The starting design is an antibody Fv modelled against the UPF0352 protein SO_2176 from Gammaproteobacteria. It holds the target's N-terminal tail between its two chains, while heavy-chain loops lie along a helix.

Target: MAIQSKYSNTQVESLIAEILVVLEKHKAPTDLSLMALGNCVTHLLERKVPSESRQAVAEQFAKALAQSVKSN

Starting design: VH: QVQLVQSGAEVKKPGASVKVSCKVSGYLLLVLVTHWVRQAPGKGLEWMGGFDPLDGEAIYAQKFQGRVTMTEDTSTDTAYMELSSLRSEDTAVYYCATELIFPFPGKPKSPWGQGTLVTVSS VL: QSVVTQPPSVSAAPGQKVTISCSGSSSNIGGYEVSWYQQLPGTAPKLLIYDNNKRPSGIPDRFSGSKSGTSATLGITGLQTGDEADYYCGTWDDSLDAGVFGGGTKLTVL

This is the structural model for those sequences.
Amino acid sequence: MAIQSKYSNTQVESLIAEILVVLEKHKAPTDLSLMALGNCVTHLLERKVPSESRQAVAEQFAKALAQSVKSN
Amino acid sequence: QVQLVQSGAEVKKPGASVKVSCKVSGYLLLVLVTHWVRQAPGKGLEWMGGFDPLDGEAIYAQKFQGRVTMTEDTSTDTAYMELSSLRSEDTAVYYCATELIFPFPGKPKSPWGQGTLVTVSS
Amino acid sequence: QSVVTQPPSVSAAPGQKVTISCSGSSSNIGGYEVSWYQQLPGTAPKLLIYDNNKRPSGIPDRFSGSKSGTSATLGITGLQTGDEADYYCGTWDDSLDAGVFGGGTKLTVL
């Protein structure tokens, strides 16, 4: 992070843990889980990002995701 | 990959305003939180505020509340910081710095602009 | 008067180790991740450590960070004359609803 984040790692990790509990409750296999999470990202971008920028923002999100799963 | 280029040095009189620009390349400004930090000569770093692009809202340090406005033009990927009612104490180098709004695992790219010297003198 | 304090200066000989402290409270260091910045003379600050103890690409492992309670520490081993710089810690403070920096520490390599 370049600068001071207003979100602590504990806050982020707690939210992630609660989301994963929901997936576990539904016994969602990996493909269903990714479908659900992907659709959540789409809905957030539709609510928060101006329509003319949505595809470009989605591409940058996808690029960041691809980089995050890359081995060093 | 991400580069921040700031506008040139400015000389202002007390009571004037200054508007510093920060042009971003490599990422859309809309996916970046932009922070503004200043440094008076011989002094430390001082956080002025940050801009959340998705909410279109800024958070300002209390010291600058009422005198600072941070805006962005996403069509040109340029962030702006305007400081009004300038005093001699506002003489400083002003920096922009960015981070992704979706911090991903891995090593961050967290560049700073080169800085903009603003001199306030009578 | 930063809510986060650092010693104003530290010094050590080339090849030695130095630590730089950053002291705060539960509203800042105690609750939020700490970053460290190096500012070489006449340049913009550069991110040195993030998330308390992680190094960006290109930062050698002789730079290290740690956090315990409401304090953070930057460690530099194998000191070089090129390490002579100002060092800042930075974090968030939820009482101020603001980013905060420590006052900075000037490292002299003698």
């Amino acid at each position: 992070m370049a600068i001071q984040s207003k979100y602590s790692n504990t806050q982020v990790e707690s939210l992630i843990a609660e989301i994963l509990v929901v997936l576990e409750k539904h016994k969602a296999p990996t493909d269903l889980s990714l479908m659900a999470l992907g659709n959540c990202v789409t809905h957030l971008l539709e609510r928060k990002v101006p329509s003319e920028s949505r595809q470009a923002v989605a591409e940058q999100f996808a690029k960041a995701l691809a980089q995050s799963v890359k081995s060093n | 990959q991400v580069q921040l280029v700031q506008s040139g040095a400015e000389v202002k009189k007390p009571g004037a305003s200054v508007k510093v620009s920060c042009k971003v390349s490599g990422y859309l400004l809309l996916v970046l939180v932009t922070h503004w930090v200043r440094q008076a000569p011989g002094k430390g770093l001082e956080w002025m505020g940050g801009f959340d692009p998705l909410d279109g809202e800024a958070i300002y340090a209390q010291k600058f509340q009422g005198r600072v406005t941070m805006t962005e033009d996403t069509s040109t990927d340029t962030a702006y910081m305007e400081l009004s009612s300038l005093r001699s104490e506002d003489t400083a180098v002003y920096y922009c710095a960015t981070e992704l709004i979706f911090p991903f695992p891995g090593k961050p790219k967290s560049p700073w602009g080169q800085g903009t010297l603003v001199t306030v003198s009578s | 008067q930063s809510v986060v304090t650092q010693p104003p200066s530290v010094s050590a000989a080339p090849g030695q180790k130095v630590t730089i402290s950053c002291s705060g409270s539960s509203s800042n260091i105690g609750g939020y991740e700490v970053s460290w910045y190096q500012q070489l003379p006449g340049t913009a600050p550069k991110l040195l450590i993030y998330d308390n103890n992680k190094r960006p690409s290109g930062i050698p492992d002789r730079f290290s960070g740690s956090k315990s309670g409401t304090s953070a520490t930057l460690g530099i081993t194998g000191l070089q004359t090129g390490d002579e710089a100002d060092y800042y810690c930075g974090t968030w403070d939820d009482s101020l609803d603001a980013g905060v920096f420590g006052g900075g520490t000037k490292l002299t390599v003698l």

Numbering is sequential along each chain. Antibody residues are marked heavy or light, and all others are the target's. Structures and effects on binding are computed, not measured. Each design edits the template, the best design so far.

## Heavy 28 and 35

What happens with heavy Leu28→Gln/His35→Val, where the leucine rests on Ala56 and the histidine on Ile3?

The pair is predicted to be tolerated, and the template stays. Glutamine only grazes Ala56 and Gln60, valine still meets Ile3, and heavy Asp55 loses its salt bridge to Lys48. Neither original side chain seems essential.

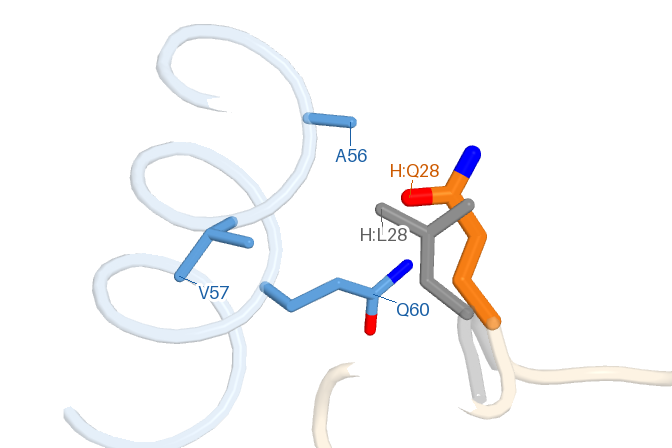
Heavy Leu28→Gln near Ala56, Val57 and Gln60, with the old side chain gray, the new one orange and target residues blue. Each close-up shows one of several predicted models, with close polar atoms joined by dashes; a bond that most other predictions lack is treated as absent in the text.

## Heavy 27 and 28

How does heavy Tyr27→Thr/Leu28→Met fare, replacing contacts with Gln60 and Ala56, respectively?

It comes out about level and is not kept. Methionine covers Ala56 as leucine did, while threonine hardly reaches Gln60, suggesting that the ring contributes little.

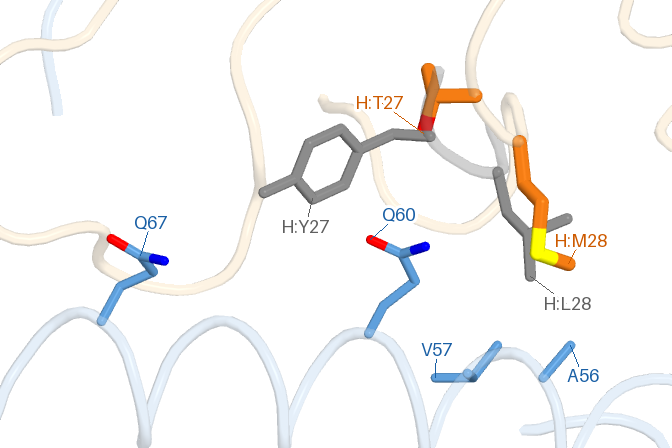
Heavy Tyr27→Thr/Leu28→Met near Ala56, Val57 and Gln60.

## Heavy 30 and light 31

Heavy Leu30 lies against Val57, and light Gly31 brushes Ser8. What do heavy Leu30→Met and light Gly31→Met do?

Together they are predicted to be advantageous and enter the template. Each methionine keeps its predecessor's contact, and heavy Asp55 switches from Lys48 to Lys6. Flexible methionine may fit Val57 better, but the contacts give no clear explanation.

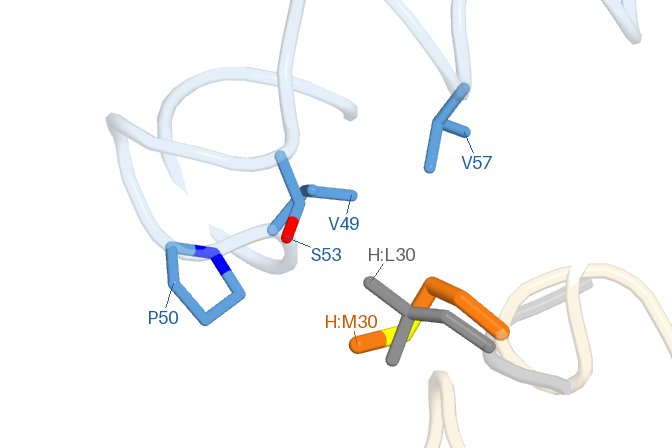
Heavy Leu30→Met near Val49, Pro50 and Val57.

## Light 51 and 99

What about light Asp51→Lys/Gly99→Ile, where the aspartate skims Met1 and Asn9 and the glycine skims Gln4?

The design is inferior by the score and is dropped. No reliable binding pose emerges. Reversing a charge near the target's positive amino terminus could be responsible, as could added bulk.

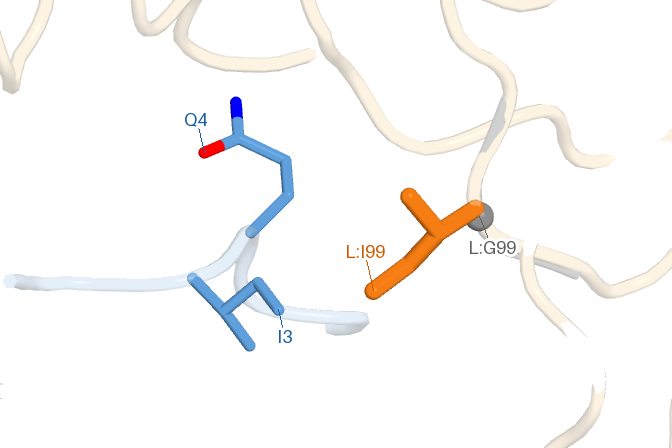
Light Gly99→Ile near Ile3 and Gln4.

## Heavy 103 and light 99

Heavy Pro103 has no stable contact, and light Gly99 just reaches Gln4. How do heavy Pro103→Gln and light Gly99→Tyr compare?

Predicted binding is about unchanged, so the template stands. Tyrosine meets Ile3, glutamine grazes Gln4 and Ser5, and the pose shifts. Heavy Glu99 trades backbone hydrogen bonds at Ala2 and Ile3 for one at Ser5, so gains may offset losses.

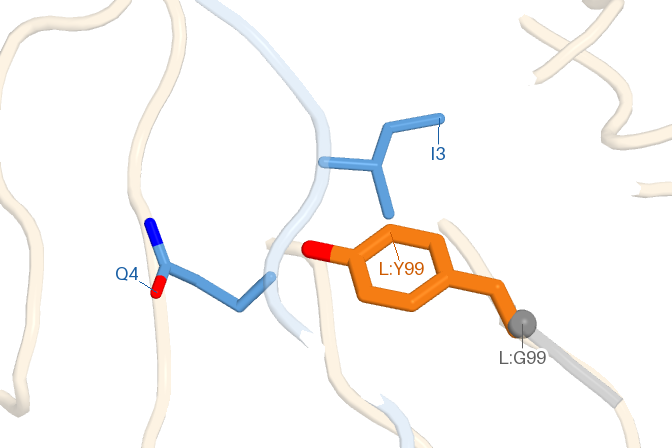
Light Gly99→Tyr near Ile3 and Gln4.

## Heavy 31, 105 and 106

What follows from heavy Val31→Thr/Pro105→Gly/Gly106→Gln? The valine sits on Val57 and Gln60, the proline brushes Ser68, and the glycine has no steady partner.

This design comes out ahead in the prediction and becomes the template. Threonine, shaped like valine, keeps both contacts. Glycine makes no lasting contact, but glutamine reaches Ala64 and Gln67. Wider helix coverage may help, though no edit is isolated.

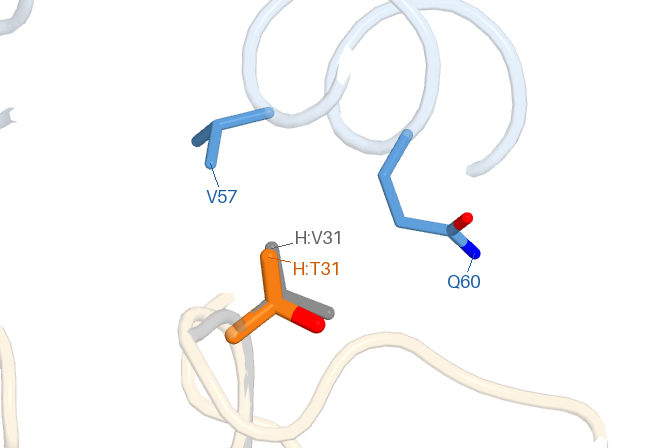
Heavy Val31→Thr near Val57 and Gln60.

## Heavy 31 and light 32

Heavy Thr31 contacts Val57 and Gln60, and light Tyr32 lies along Tyr7 and Ser8. What comes of heavy Thr31→Gln with light Tyr32→Leu?

The design is predicted to bind far more weakly and is discarded. Leucine still lines the tail, and glutamine hydrogen-bonds to Gln60 but leaves Val57. Heavy Leu28 and heavy Met30 also lose their contacts. The longer side chain may displace this loop, although losing the aromatic ring could matter too.

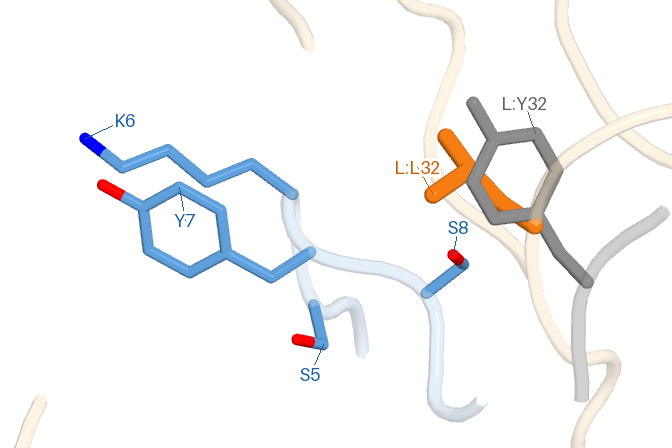
Light Tyr32→Leu near Lys6, Tyr7 and Ser8.

## Light 92 and 99

How does light Trp92→Asp/Gly99→Ile do, with tryptophan spanning Gln4, Ser5 and Lys6 and glycine grazing Gln4?

It falls behind in the prediction and is set aside. Isoleucine packs against Ile3 and Gln4, but aspartate only skims the tail, and light Phe101 loses Gln4. New hydrogen bonds to Gln4 apparently cannot replace the broad ring.

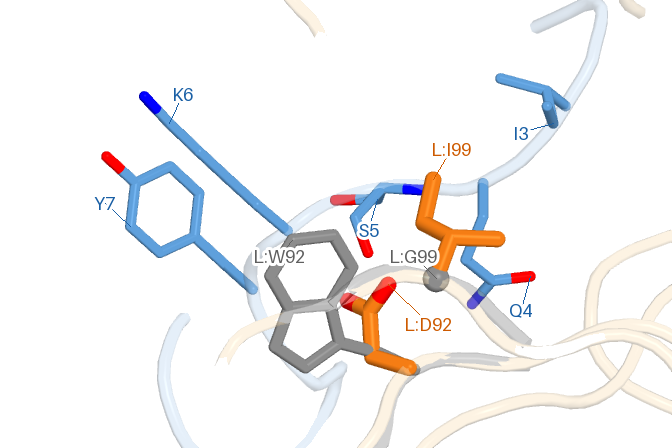
Light Trp92→Asp/Gly99→Ile near Ile3, Gln4, Ser5 and Lys6.

## Heavy 97, 104 and 110

Heavy Ala97 meets Ile3, heavy Phe104 covers Phe61, Ala64 and Leu65, and heavy Ser110 brushes Ala2. What does heavy Ala97→Ser/Phe104→Thr/Ser110→Ala do?

It is predicted to be damaging, leaving the template unchanged. Serine loosens from Ile3, alanine still brushes Ala2, and threonine merely grazes Ala64 and Ser68. Lost hydrophobic packing is the likely cost.

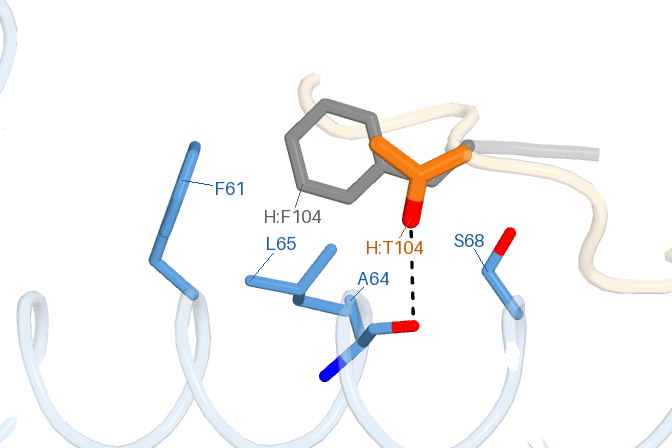
Heavy Phe104→Thr near Phe61, Ala64 and Leu65.

## Light 35 and 51

What happens with light Ser35→Asn/Asp51→Leu, where serine hydrogen-bonds to the Ala2 backbone and aspartate just touches Asn9?

The pair is inferior by the score and is not adopted. Asparagine bonds to the backbone of Met1, Ala2 and Ile3, and leucine rests on Met1, so contacts do not explain the decline. As with lysine at light 51, losing the negative charge may matter.

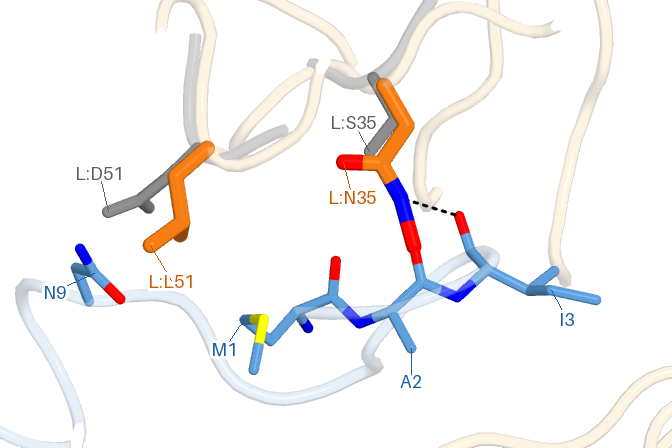
Light Ser35→Asn/Asp51→Leu near Met1, Ala2, Ile3 and Asn9.

## Heavy 100 and 103

Neither heavy Leu100 nor heavy Pro103 holds a steady contact. What is the effect of heavy Leu100→Glu/Pro103→Asn?

The design is predicted to bind far more tightly and becomes the template. Glutamate finds no stable partner, asparagine only brushes Met1, and heavy Asp55 returns from Lys6 to Lys48. Direct contacts hardly explain the gain, which might reflect loop shape or added negative charge.

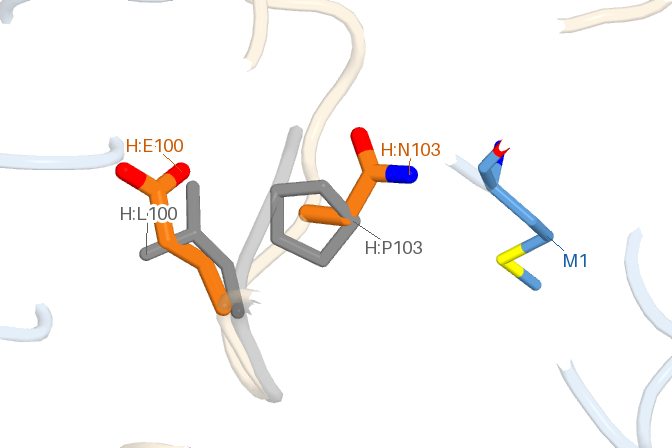
Heavy Leu100→Glu/Pro103→Asn near Met1.

## Heavy 99 and 104

How does heavy Glu99→Gln/Phe104→Tyr fare, with glutamate against Ile3 and phenylalanine on Phe61, Ala64 and Leu65?

It comes out behind in the prediction and is dropped. Both keep their contacts and tyrosine adds Ser68, but the salt bridge to Lys48 disappears. The removed charge or a hydroxyl beside a hydrophobic patch may be unfavorable.

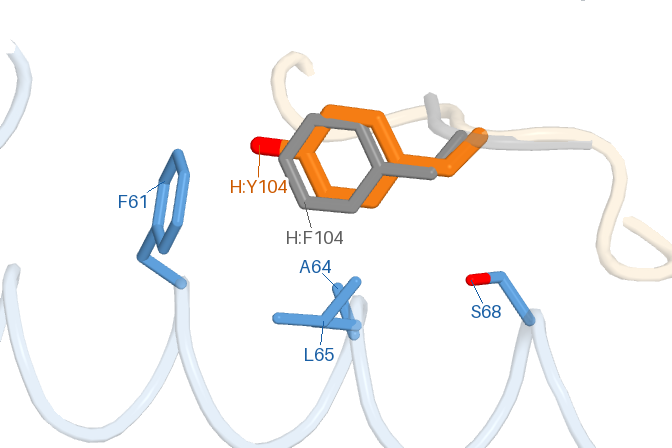
Heavy Phe104→Tyr near Phe61, Ala64, Leu65 and Ser68.

## Heavy 28 and 33, light 31

Heavy Leu28 covers Ala56 and Val57, heavy Val33 lacks a steady contact, and light Met31 skims Ser8. What about heavy Leu28→Val/Val33→Thr with light Met31→Thr?

The edits are predicted to be tolerated but are not kept. Valine retains Ala56 alone, the threonines behave like their predecessors, and heavy Met30 picks up Pro50. These positions appear permissive.

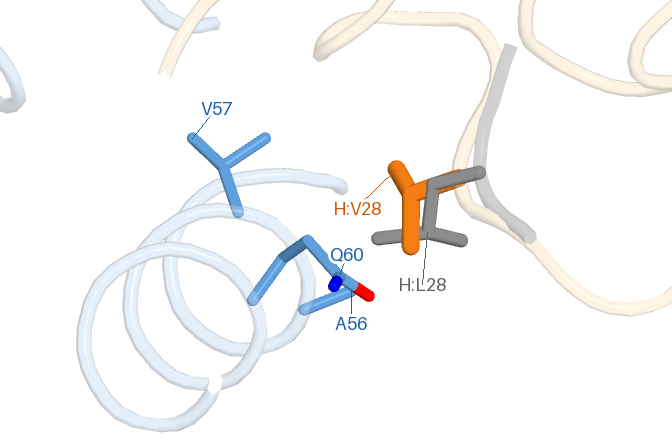
Heavy Leu28→Val near Ala56, Val57 and Gln60.

## Heavy 104 and 110

What does heavy Phe104→Asn/Ser110→Ala do, replacing the ring on Phe61, Ala64 and Leu65 and a faint contact with Ala2?

Weaker binding is predicted, and the template stays. Alanine still grazes Ala2, while asparagine loses Phe61 and only skims the helix. Threonine, tyrosine and asparagine all add polarity at heavy 104, which plausibly suits this patch poorly, though none is tested alone.

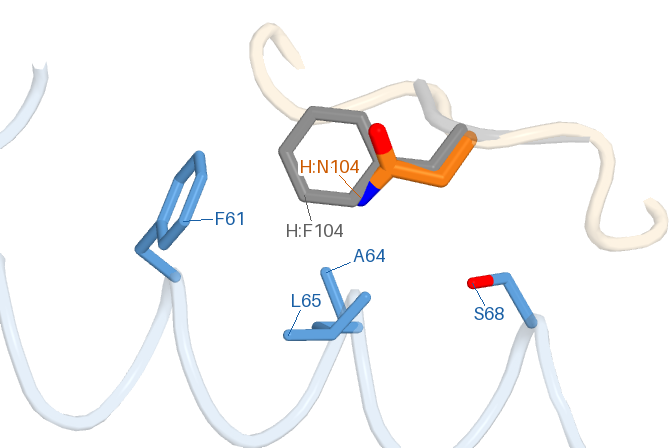
Heavy Phe104→Asn near Phe61, Ala64 and Leu65.

## Heavy 99, light 33 and 90

Heavy Glu99 meets Ile3, light Glu33 contacts Ser8 and hydrogen-bonds to the Asn9 backbone, and light Gly90 brushes Gln4. What comes of heavy Glu99→Leu with light Glu33→Trp/Gly90→Ser?

The combination is predicted to be damaging and is discarded. Leucine only skims the tail, serine makes no steady contact, and tryptophan touches Asn9 without the hydrogen bond. Losing that bond and two negative charges probably contributes.

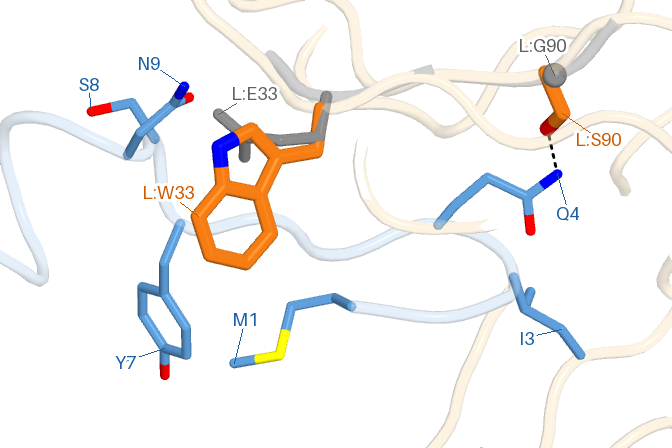
Light Glu33→Trp/Gly90→Ser near Gln4, Ser8 and Asn9.

## What this target wants

The best design carries heavy Leu30→Met/Val31→Thr/Leu100→Glu/Pro103→Asn/Pro105→Gly/Gly106→Gln and light Gly31→Met. It is far superior to the start by the score, with a confidently modelled interface.

Final design: VH: QVQLVQSGAEVKKPGASVKVSCKVSGYLLMTLVTHWVRQAPGKGLEWMGGFDPLDGEAIYAQKFQGRVTMTEDTSTDTAYMELSSLRSEDTAVYYCATEEIFNFGQKPKSPWGQGTLVTVSS VL: QSVVTQPPSVSAAPGQKVTISCSGSSSNIGMYEVSWYQQLPGTAPKLLIYDNNKRPSGIPDRFSGSKSGTSATLGITGLQTGDEADYYCGTWDDSLDAGVFGGGTKLTVL

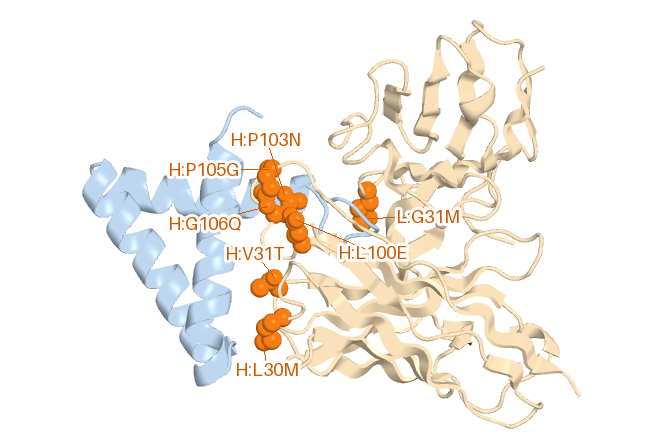
The final complex, with the target pale blue, the binder pale orange and changed side chains as orange spheres.

On the helix, the predictions favor hydrophobic cover from heavy Phe102 and heavy Phe104 across Val57 to Leu65. Heavy Met30 and a compact residue at heavy 31 sit on Val57, and heavy Gln106 extends the contact to Gln67 and Ser68.

Along the tail, they favor aromatic side chains at light 32 and 92, with backbone hydrogen bonds from light Glu33, light Ser35, light Tyr37 and light Asp51. Polar residues at heavy 100 and 103 accompany the largest predicted gain despite scant contact, while heavy 27, 28 and 35 appear adaptable.

Because edits come in groups, the cautions are inferences: avoid a long side chain at heavy 31, polarity at heavy 104, loss of the light Trp92 ring, and removal of the acids at heavy 99, light 33 and light 51.